# Shaping a helical minibinder against a legume lipid-transfer protein

The target was a non-specific lipid-transfer protein from the bean tribe, Phaseoleae. Its site was a mostly helical patch of hydrophobic side chains, accompanied by a lysine and a glutamate.

Target sequence: MKRVSTFIVLLLTAAAMKPANGFSCVEAKLSLLACLPFLTSSQESPSSACCNAVSNVRASAPTKPELREACQCLTAAVGEFPNLDKDRAIQLPELCNVDVGFPLTKDIDCNTISL

Starting binder, 85 residues: DPLVEEFNRLAKRRAETVEIVVEEGLMSREIAQMIADIALLVQRAREIIREGMETPEARIRVSFLNGAIAKDLEKLQERVREKLQ

Structure prediction before any mutation:
Amino acid sequence: MKRVSTFIVLLLTAAAMKPANGFSCVEAKLSLLACLPFLTSSQESPSSACCNAVSNVRASAPTKPELREACQCLTAAVGEFPNLDKDRAIQLPELCNVDVGFPLTKDIDCNTISL
Amino acid sequence: DPLVEEFNRLAKRRAETVEIVVEEGLMSREIAQMIADIALLVQRAREIIREGMETPEARIRVSFLNGAIAKDLEKLQERVREKLQ
């Protein structure tokens, strides 16, 4: 009787349209999947797919407010996944030749990214 | 497989939460966005599970996605509880 109809599901998935620019935390988490083998030490270096994902996430946060939002999103995701090597996470943008615009540390405070 | 079992529990919790949102008339732009974001994570995890859970990469990715789904679903459920008050 009470079902989530296919029509309702389709409407909800259409509402999840990705913005052409701007930062999306869910998209960043999905992109991070390509980096997990490196970040969990299963691979010794980030794959090309991982580095493309890092570059795309950085490009999606061109303003300081978006960069702060990205920092908050990814820091939370890292903190919830205990198998992730924080040293590798810090090195990842440099290994992929992506400039994040602020120094990365294990104790990063996203609030230091000035608005 | 405990990763698949966890995923199934999370997907069921999401479906039940969506039913409450619809039945109680709680849909808003904010809640719709939260539901849609969780749906993307669930869809990706389901795809990986369908392809097979034999590789370490698949298992790591599903483990990560289960954590992300659980966290975002907790936020959605808290928001729903606030609106029911």

The binder met this patch with its second and third helices. Every structure and outcome here came from computation, with nothing measured at the bench. Each round changed the incumbent, meaning the best design so far, and was judged against it.

## Helix 3 and the surrounding scaffold

Round 1 changed the binder's L to G at position 65 and D to S at position 72, both in helix 3. L65 had rested on target L33, and D72 had formed a salt bridge with target K29. The variant showed greatly reduced predicted binding and had no reliable pose. Lost packing, glycine's flexibility or the missing charge could each have contributed.

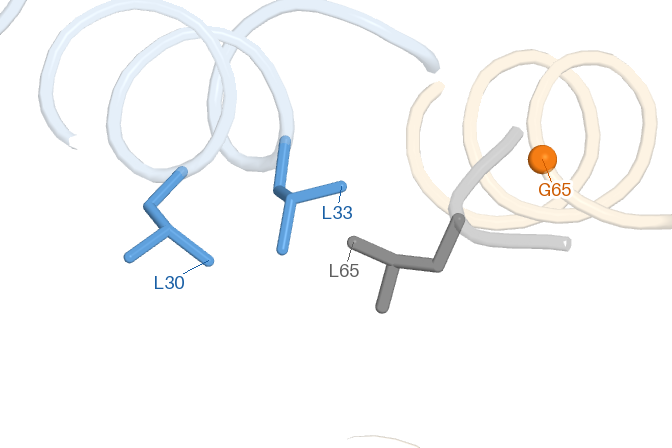
L to G at position 65, overlaid on the earlier pose, with the old side chain gray, the new residue orange and target L30 and L33 blue. Throughout, dashed lines are the polar contacts of just the one model drawn; the description keeps to bonds found in a majority of the models.

Round 2 changed R to F at position 14, a helix 1 residue with no consistent target contact. For this binder, predicted association was strongly disfavored relative to the incumbent. It could not be placed with confidence, and the contacts did not explain why.

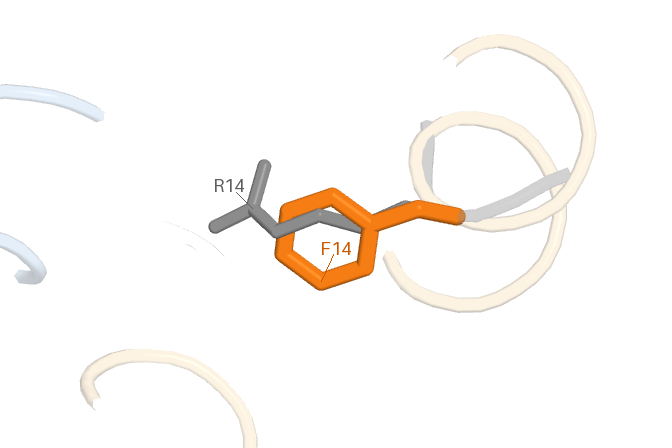
R to F at position 14, overlaid on the earlier pose, with no target residue close enough to draw.

Round 3 changed M to E at position 27 and D to Q at position 37. M27, in a loop, had no lasting contact, while D37 in helix 2 lay against target V26. Modelled binding afterward was much weaker, with no dependable pose. Either a new charge in the loop or a disturbed fit at V26 might have been responsible.

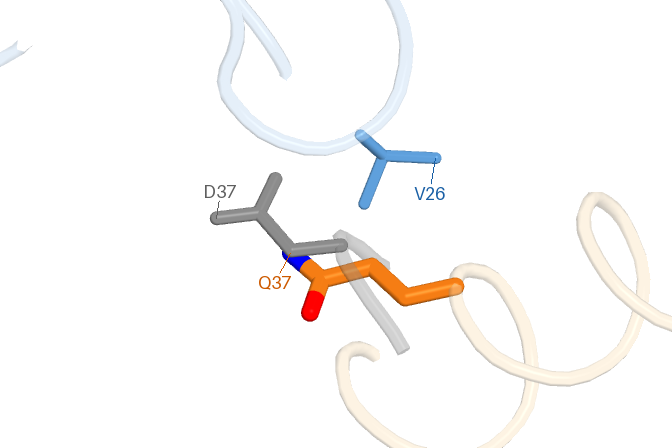
D to Q at position 37, with target V26.

Round 4 changed F to L at position 64 and G to K at position 67, both in helix 3. F64 had touched target K29, L32, L33, L36, A77 and F81, whereas G67 had no regular partner. The variant showed far poorer predicted binding, and its placement was uncertain. Leucine may have underfilled the ring's space, though the added lysine could also have interfered.

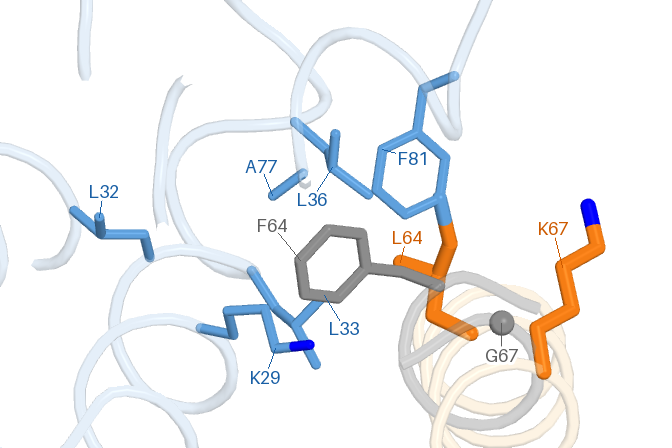
F to L at position 64 and G to K at position 67, with target K29, L32, L33, L36, A77 and F81.

Round 5 changed F to Y at position 64 and L to A at position 65, neighbors that had both pressed on target L33. For this pair, computed association was heavily disfavored, and no convincing complex emerged. Adding a hydroxyl while trimming a leucine plausibly spoiled the nonpolar fit.

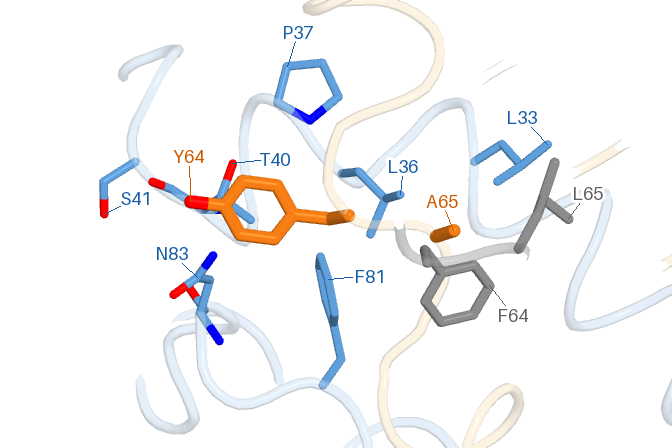
F to Y at position 64 and L to A at position 65, overlaid on the earlier pose near target L33, L36 and F81.

Round 6 changed R to D at position 61 in helix 3. The arginine had hydrogen-bonded to the backbone of target L33 and leaned on L33 and L36. Predicted binding fell sharply, leaving no trustworthy pose. Aspartate was probably too short to preserve those contacts, and its charged side chain could not donate a hydrogen bond.

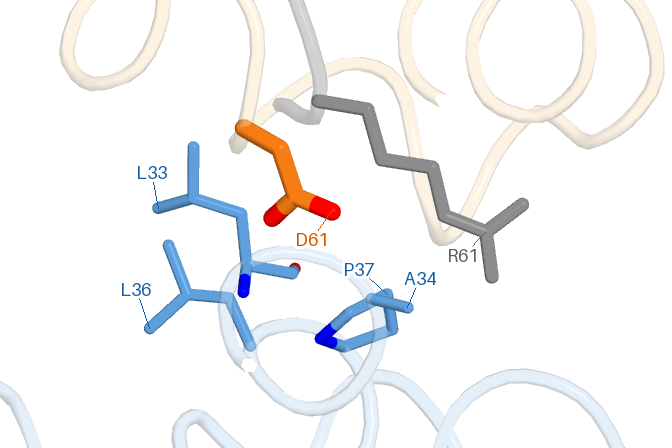
R to D at position 61, with target L33, A34, L36 and P37.

Round 7 changed E to A at position 57 and F to Y at position 64. E57, early in helix 3, had touched target P37, and F64 had covered the hydrophobic patch. The variant showed much weaker modelled binding and no settled pose. Tyrosine was a shared suspect with round 5, but neither round isolated it.

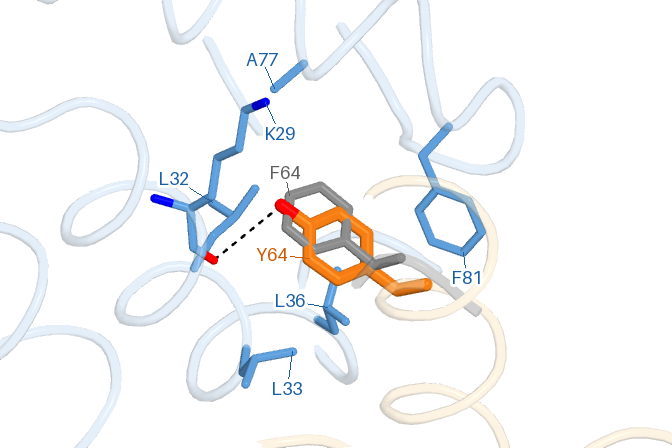
F to Y at position 64, with target residues including K29, L33, L36 and F81.

## Helix 2 and the charged rim

Round 8 changed Q to E at position 33, a binder helix 2 residue without a persistent target contact. For this binder, predicted association was favored, and it replaced the starting design as incumbent. E33 made no stable contact either, and the salt bridge from binder D72 to target K29 disappeared. Direct contacts did not explain the gain, although longer-range attraction to nearby target K18 was conceivable.

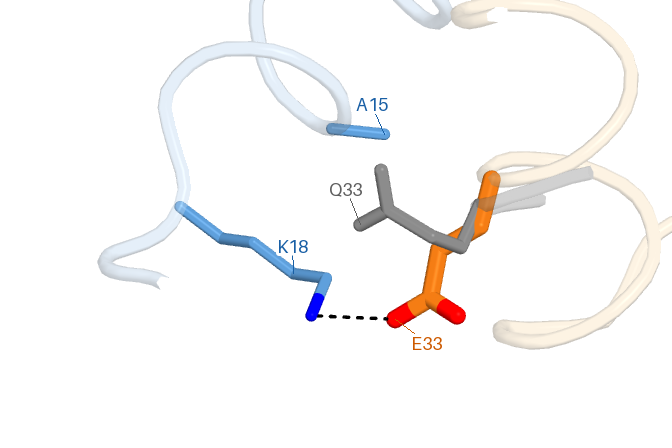
Q to E at position 33, with target A15 and K18.

Round 9 changed E to F at position 33, replacing that partnerless glutamate. Computed binding dropped steeply, so E33 stayed. The phenylalanine reached target M17 and the pose shifted, suggesting that the new hydrophobic contact came at the expense of a better overall arrangement.

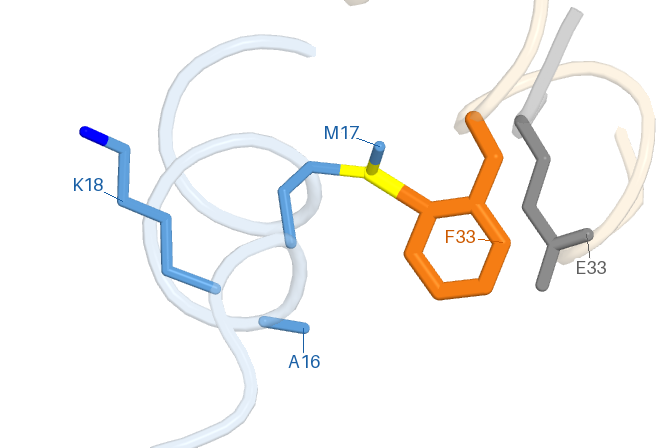
E to F at position 33, with target A16, M17 and K18.

Round 10 changed R to L at position 44 and K to E at position 71. R44 in helix 2 had lain across target L30 and L33, and K71 in helix 3 against target E80. The variant showed severely reduced predicted binding, with no credible pose. Glutamate may have repelled E80, and leucine may have lacked arginine's reach.

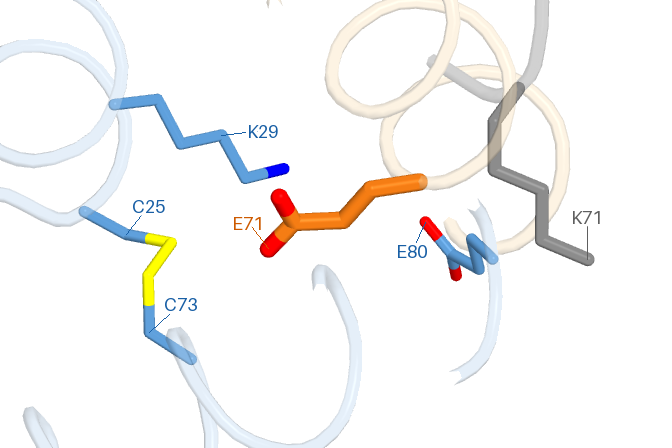
K to E at position 71, overlaid on the earlier pose near target C25, K29, C73 and E80.

Round 11 changed only R to E at position 44, over the same two target leucines. Here modelled association was strongly disfavored, and the binder found no clear placement. Arginine's long aliphatic stem can cover hydrophobic groups while its tip stays solvated, a combination that probably neither glutamate nor leucine supplied.

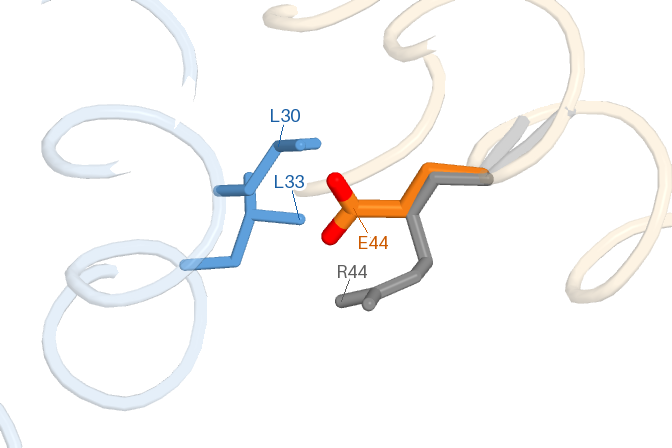
R to E at position 44, overlaid on the earlier pose near target L30 and L33.

## The central patch and the target's N-terminal stretch

Round 12 changed F to Y at position 64 alone. In this incumbent, F64 contacted target K29, L33, L36 and F81. Predicted binding was far lower, with no reliable pose. A single added hydroxyl was therefore enough, presumably because it crowded the site or was buried without a partner.

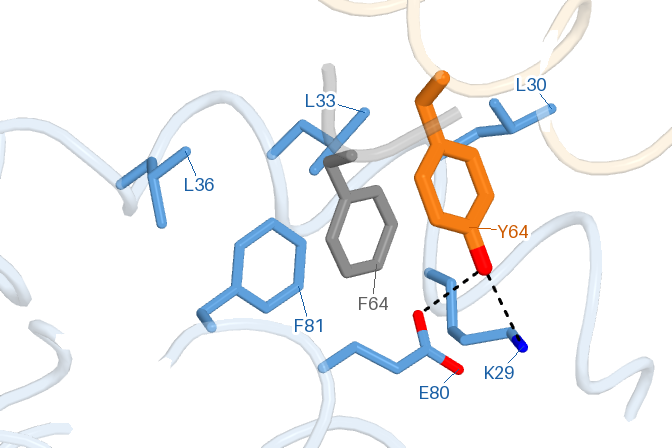
F to Y at position 64, with target K29, L30, L33, L36, E80 and F81.

Round 13 changed A to F at position 32 and F to Q at position 64. A32 in helix 2 had only grazed target L12, while F64 sat on the central patch. The variant showed a large loss of computed binding and could not be positioned reliably. Glutamine likely suited the nonpolar patch poorly, though bulk at position 32 may also have mattered.

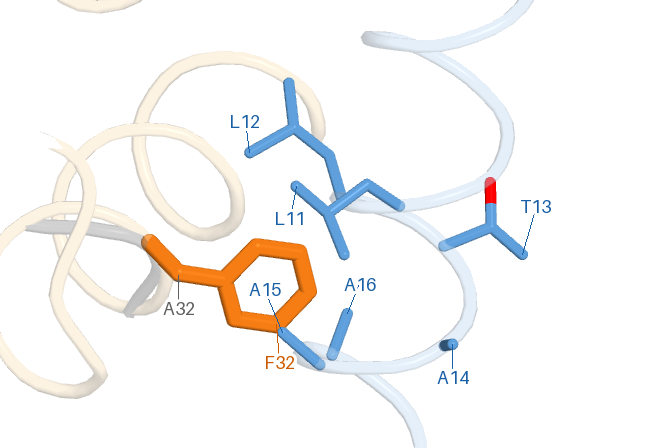
A to F at position 32, overlaid on the earlier pose near target L11 through A16.

Round 14 changed A to L at position 36 and F to E at position 64. A36 in helix 2 had brushed target L12 and A16, and F64 had its same four partners. Predicted association was heavily disfavored, with no well-defined complex. Burying a carboxylate among leucines was probably costly, but the effect of position 36 could not be separated.

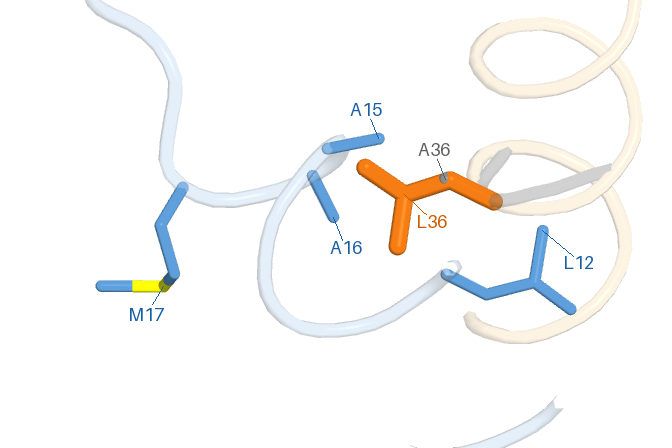
A to L at position 36, overlaid on the earlier pose near target L12, A15, A16 and M17.

Round 15 changed L to I at position 40 and R to A at position 61. L40 in helix 2 had touched target V26. R61 had bonded to the target's L33 backbone and contacted L33, L36 and P37. Modelled binding was reduced, and the incumbent stayed.

I40 still met V26, but A61 lost the hydrogen bond and merely skimmed L33 and L36. Binder I60 gained contact with target L36, while binder E57 lost target P37. These shifts pointed toward position 61 without ruling out the isoleucine at 40.

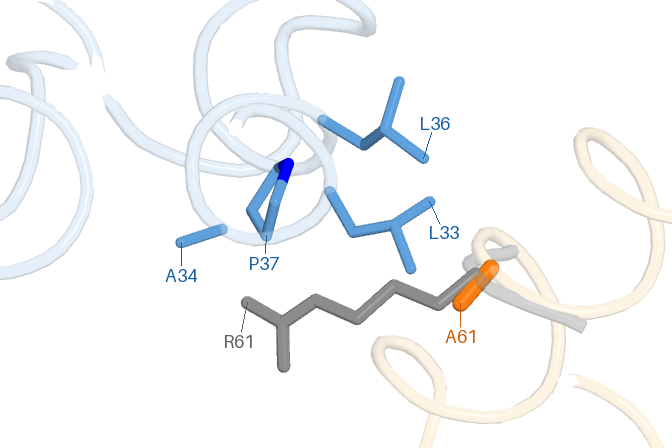
R to A at position 61, with target L33, A34, L36 and P37.

Round 16 changed R to Y at position 29 and F to H at position 64. Binder R29 in helix 2 had no regular contact, unlike F64 on the central patch. The variant showed greatly weakened predicted binding and an uncertain pose. Histidine's smaller, more polar ring may have been a poor substitute, although the tyrosine was never tested alone.

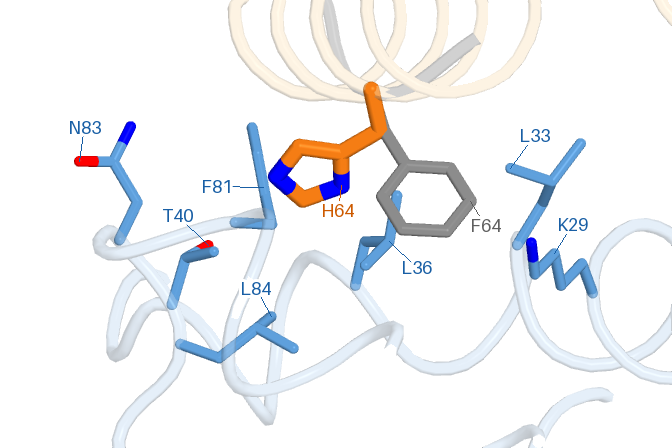
F to H at position 64, overlaid on the earlier pose near target K29, L33, L36 and F81.

## The flanks of the interface and helix 1

Round 17 changed A to S at position 36 and D to K at position 37. A36 had lightly touched target L12 and A16, and D37 had rested on target V26. Computed association was strongly disfavored, and no dependable pose remained. Both replacements tried for D37 removed a negative charge near target K29, a possible cause that neither round isolated.

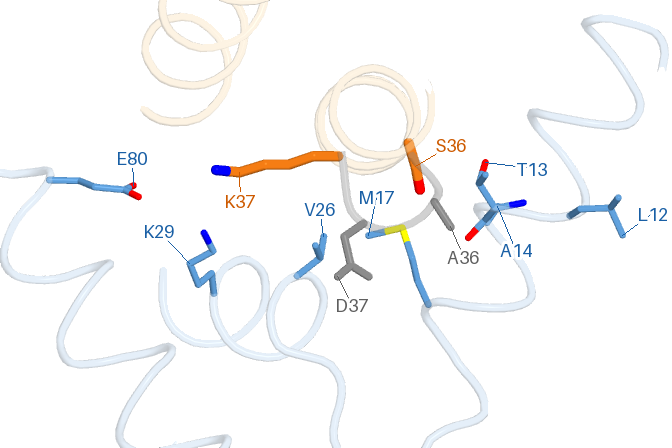
A to S at position 36 and D to K at position 37, with target residues including L12, V26 and K29.

Round 18 changed A to R at position 36 and R to Q at position 61. A36 had made its glancing contacts, while R61 had held the target's L33 backbone and touched L33, L36 and P37. Predicted binding improved, and both changes joined the incumbent.

R36 only brushed target A16. Q61 kept the hydrogen bond and the packing with target L33, and binder I60 gained target L36. Glutamine apparently preserved a bond that aspartate and alanine could not, but either change might have supplied the gain.

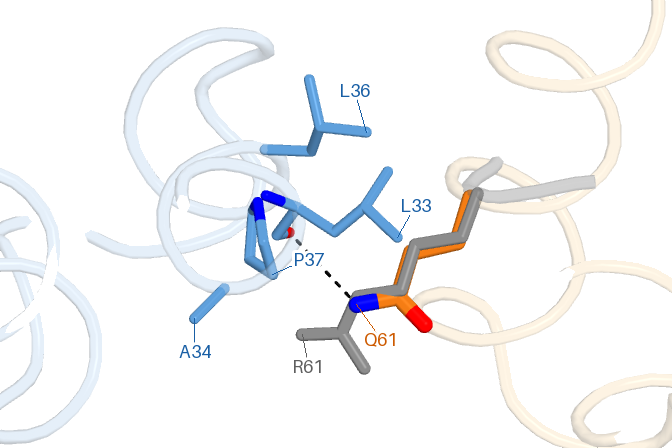
R to Q at position 61, with target L33, A34, L36 and P37.

Round 19 changed D to S at position 1, at the binder's N terminus, and A to V at position 11 in helix 1. Neither residue had a consistent target contact. The variant showed improved predicted binding and became the incumbent. The new residues also lacked steady partners, so the contacts left this gain unexplained.

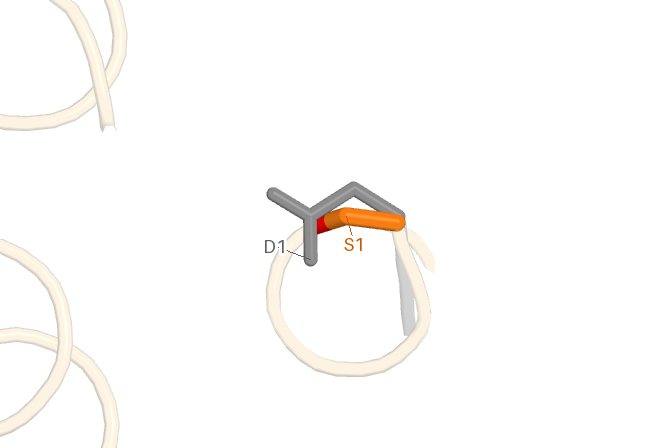
D to S at position 1, with no target residue close enough to draw.

## The interface as a whole

The round 19 design was the best overall, with a confidently modelled interface and far better predicted binding than the start. It carried the new residues S1, V11, E33, R36 and Q61.

Final binder: SPLVEEFNRLVKRRAETVEIVVEEGLMSREIAEMIRDIALLVQRAREIIREGMETPEARIQVSFLNGAIAKDLEKLQERVREKLQ

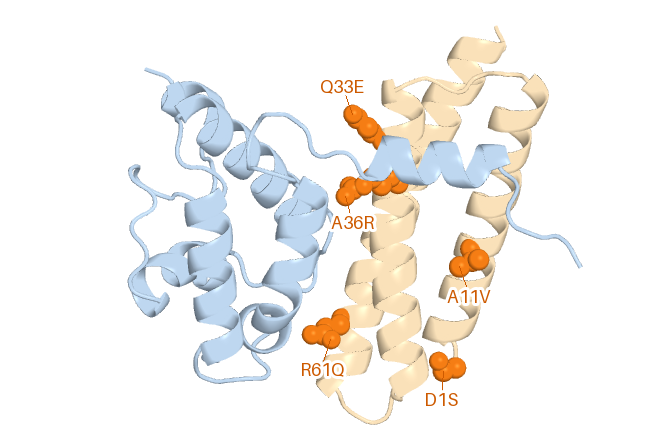
The final complex, with the target pale blue, the binder pale orange and side chains that differ from the start as orange spheres.

The predictions favored phenylalanine at binder position 64, set against target K29, L33, L36 and F81. Aliphatic residues supported it, with binder L40 and L41 on target V26, I60 on L36 and T40, and L65 on L33. They also favored a long arginine at 44 over target L30 and L33, and a hydrogen-bond donor at 61, glutamine or arginine, able to reach the L33 backbone.

At the edges of the final model, binder R36 bonded to the backbone of target A15 and rested on A16. Binder M27, D37, E57, S63 and K71 met target L11, V26, P37, F81 and E80, respectively, though none was tested alone. Glutamate was preferred at binder position 33 despite having no steady partner.

The predictions argued against acidic residues at 44 or 61 and phenylalanine at 33. Above all, they disfavored every design that replaced F64, even when the only difference was tyrosine's hydroxyl.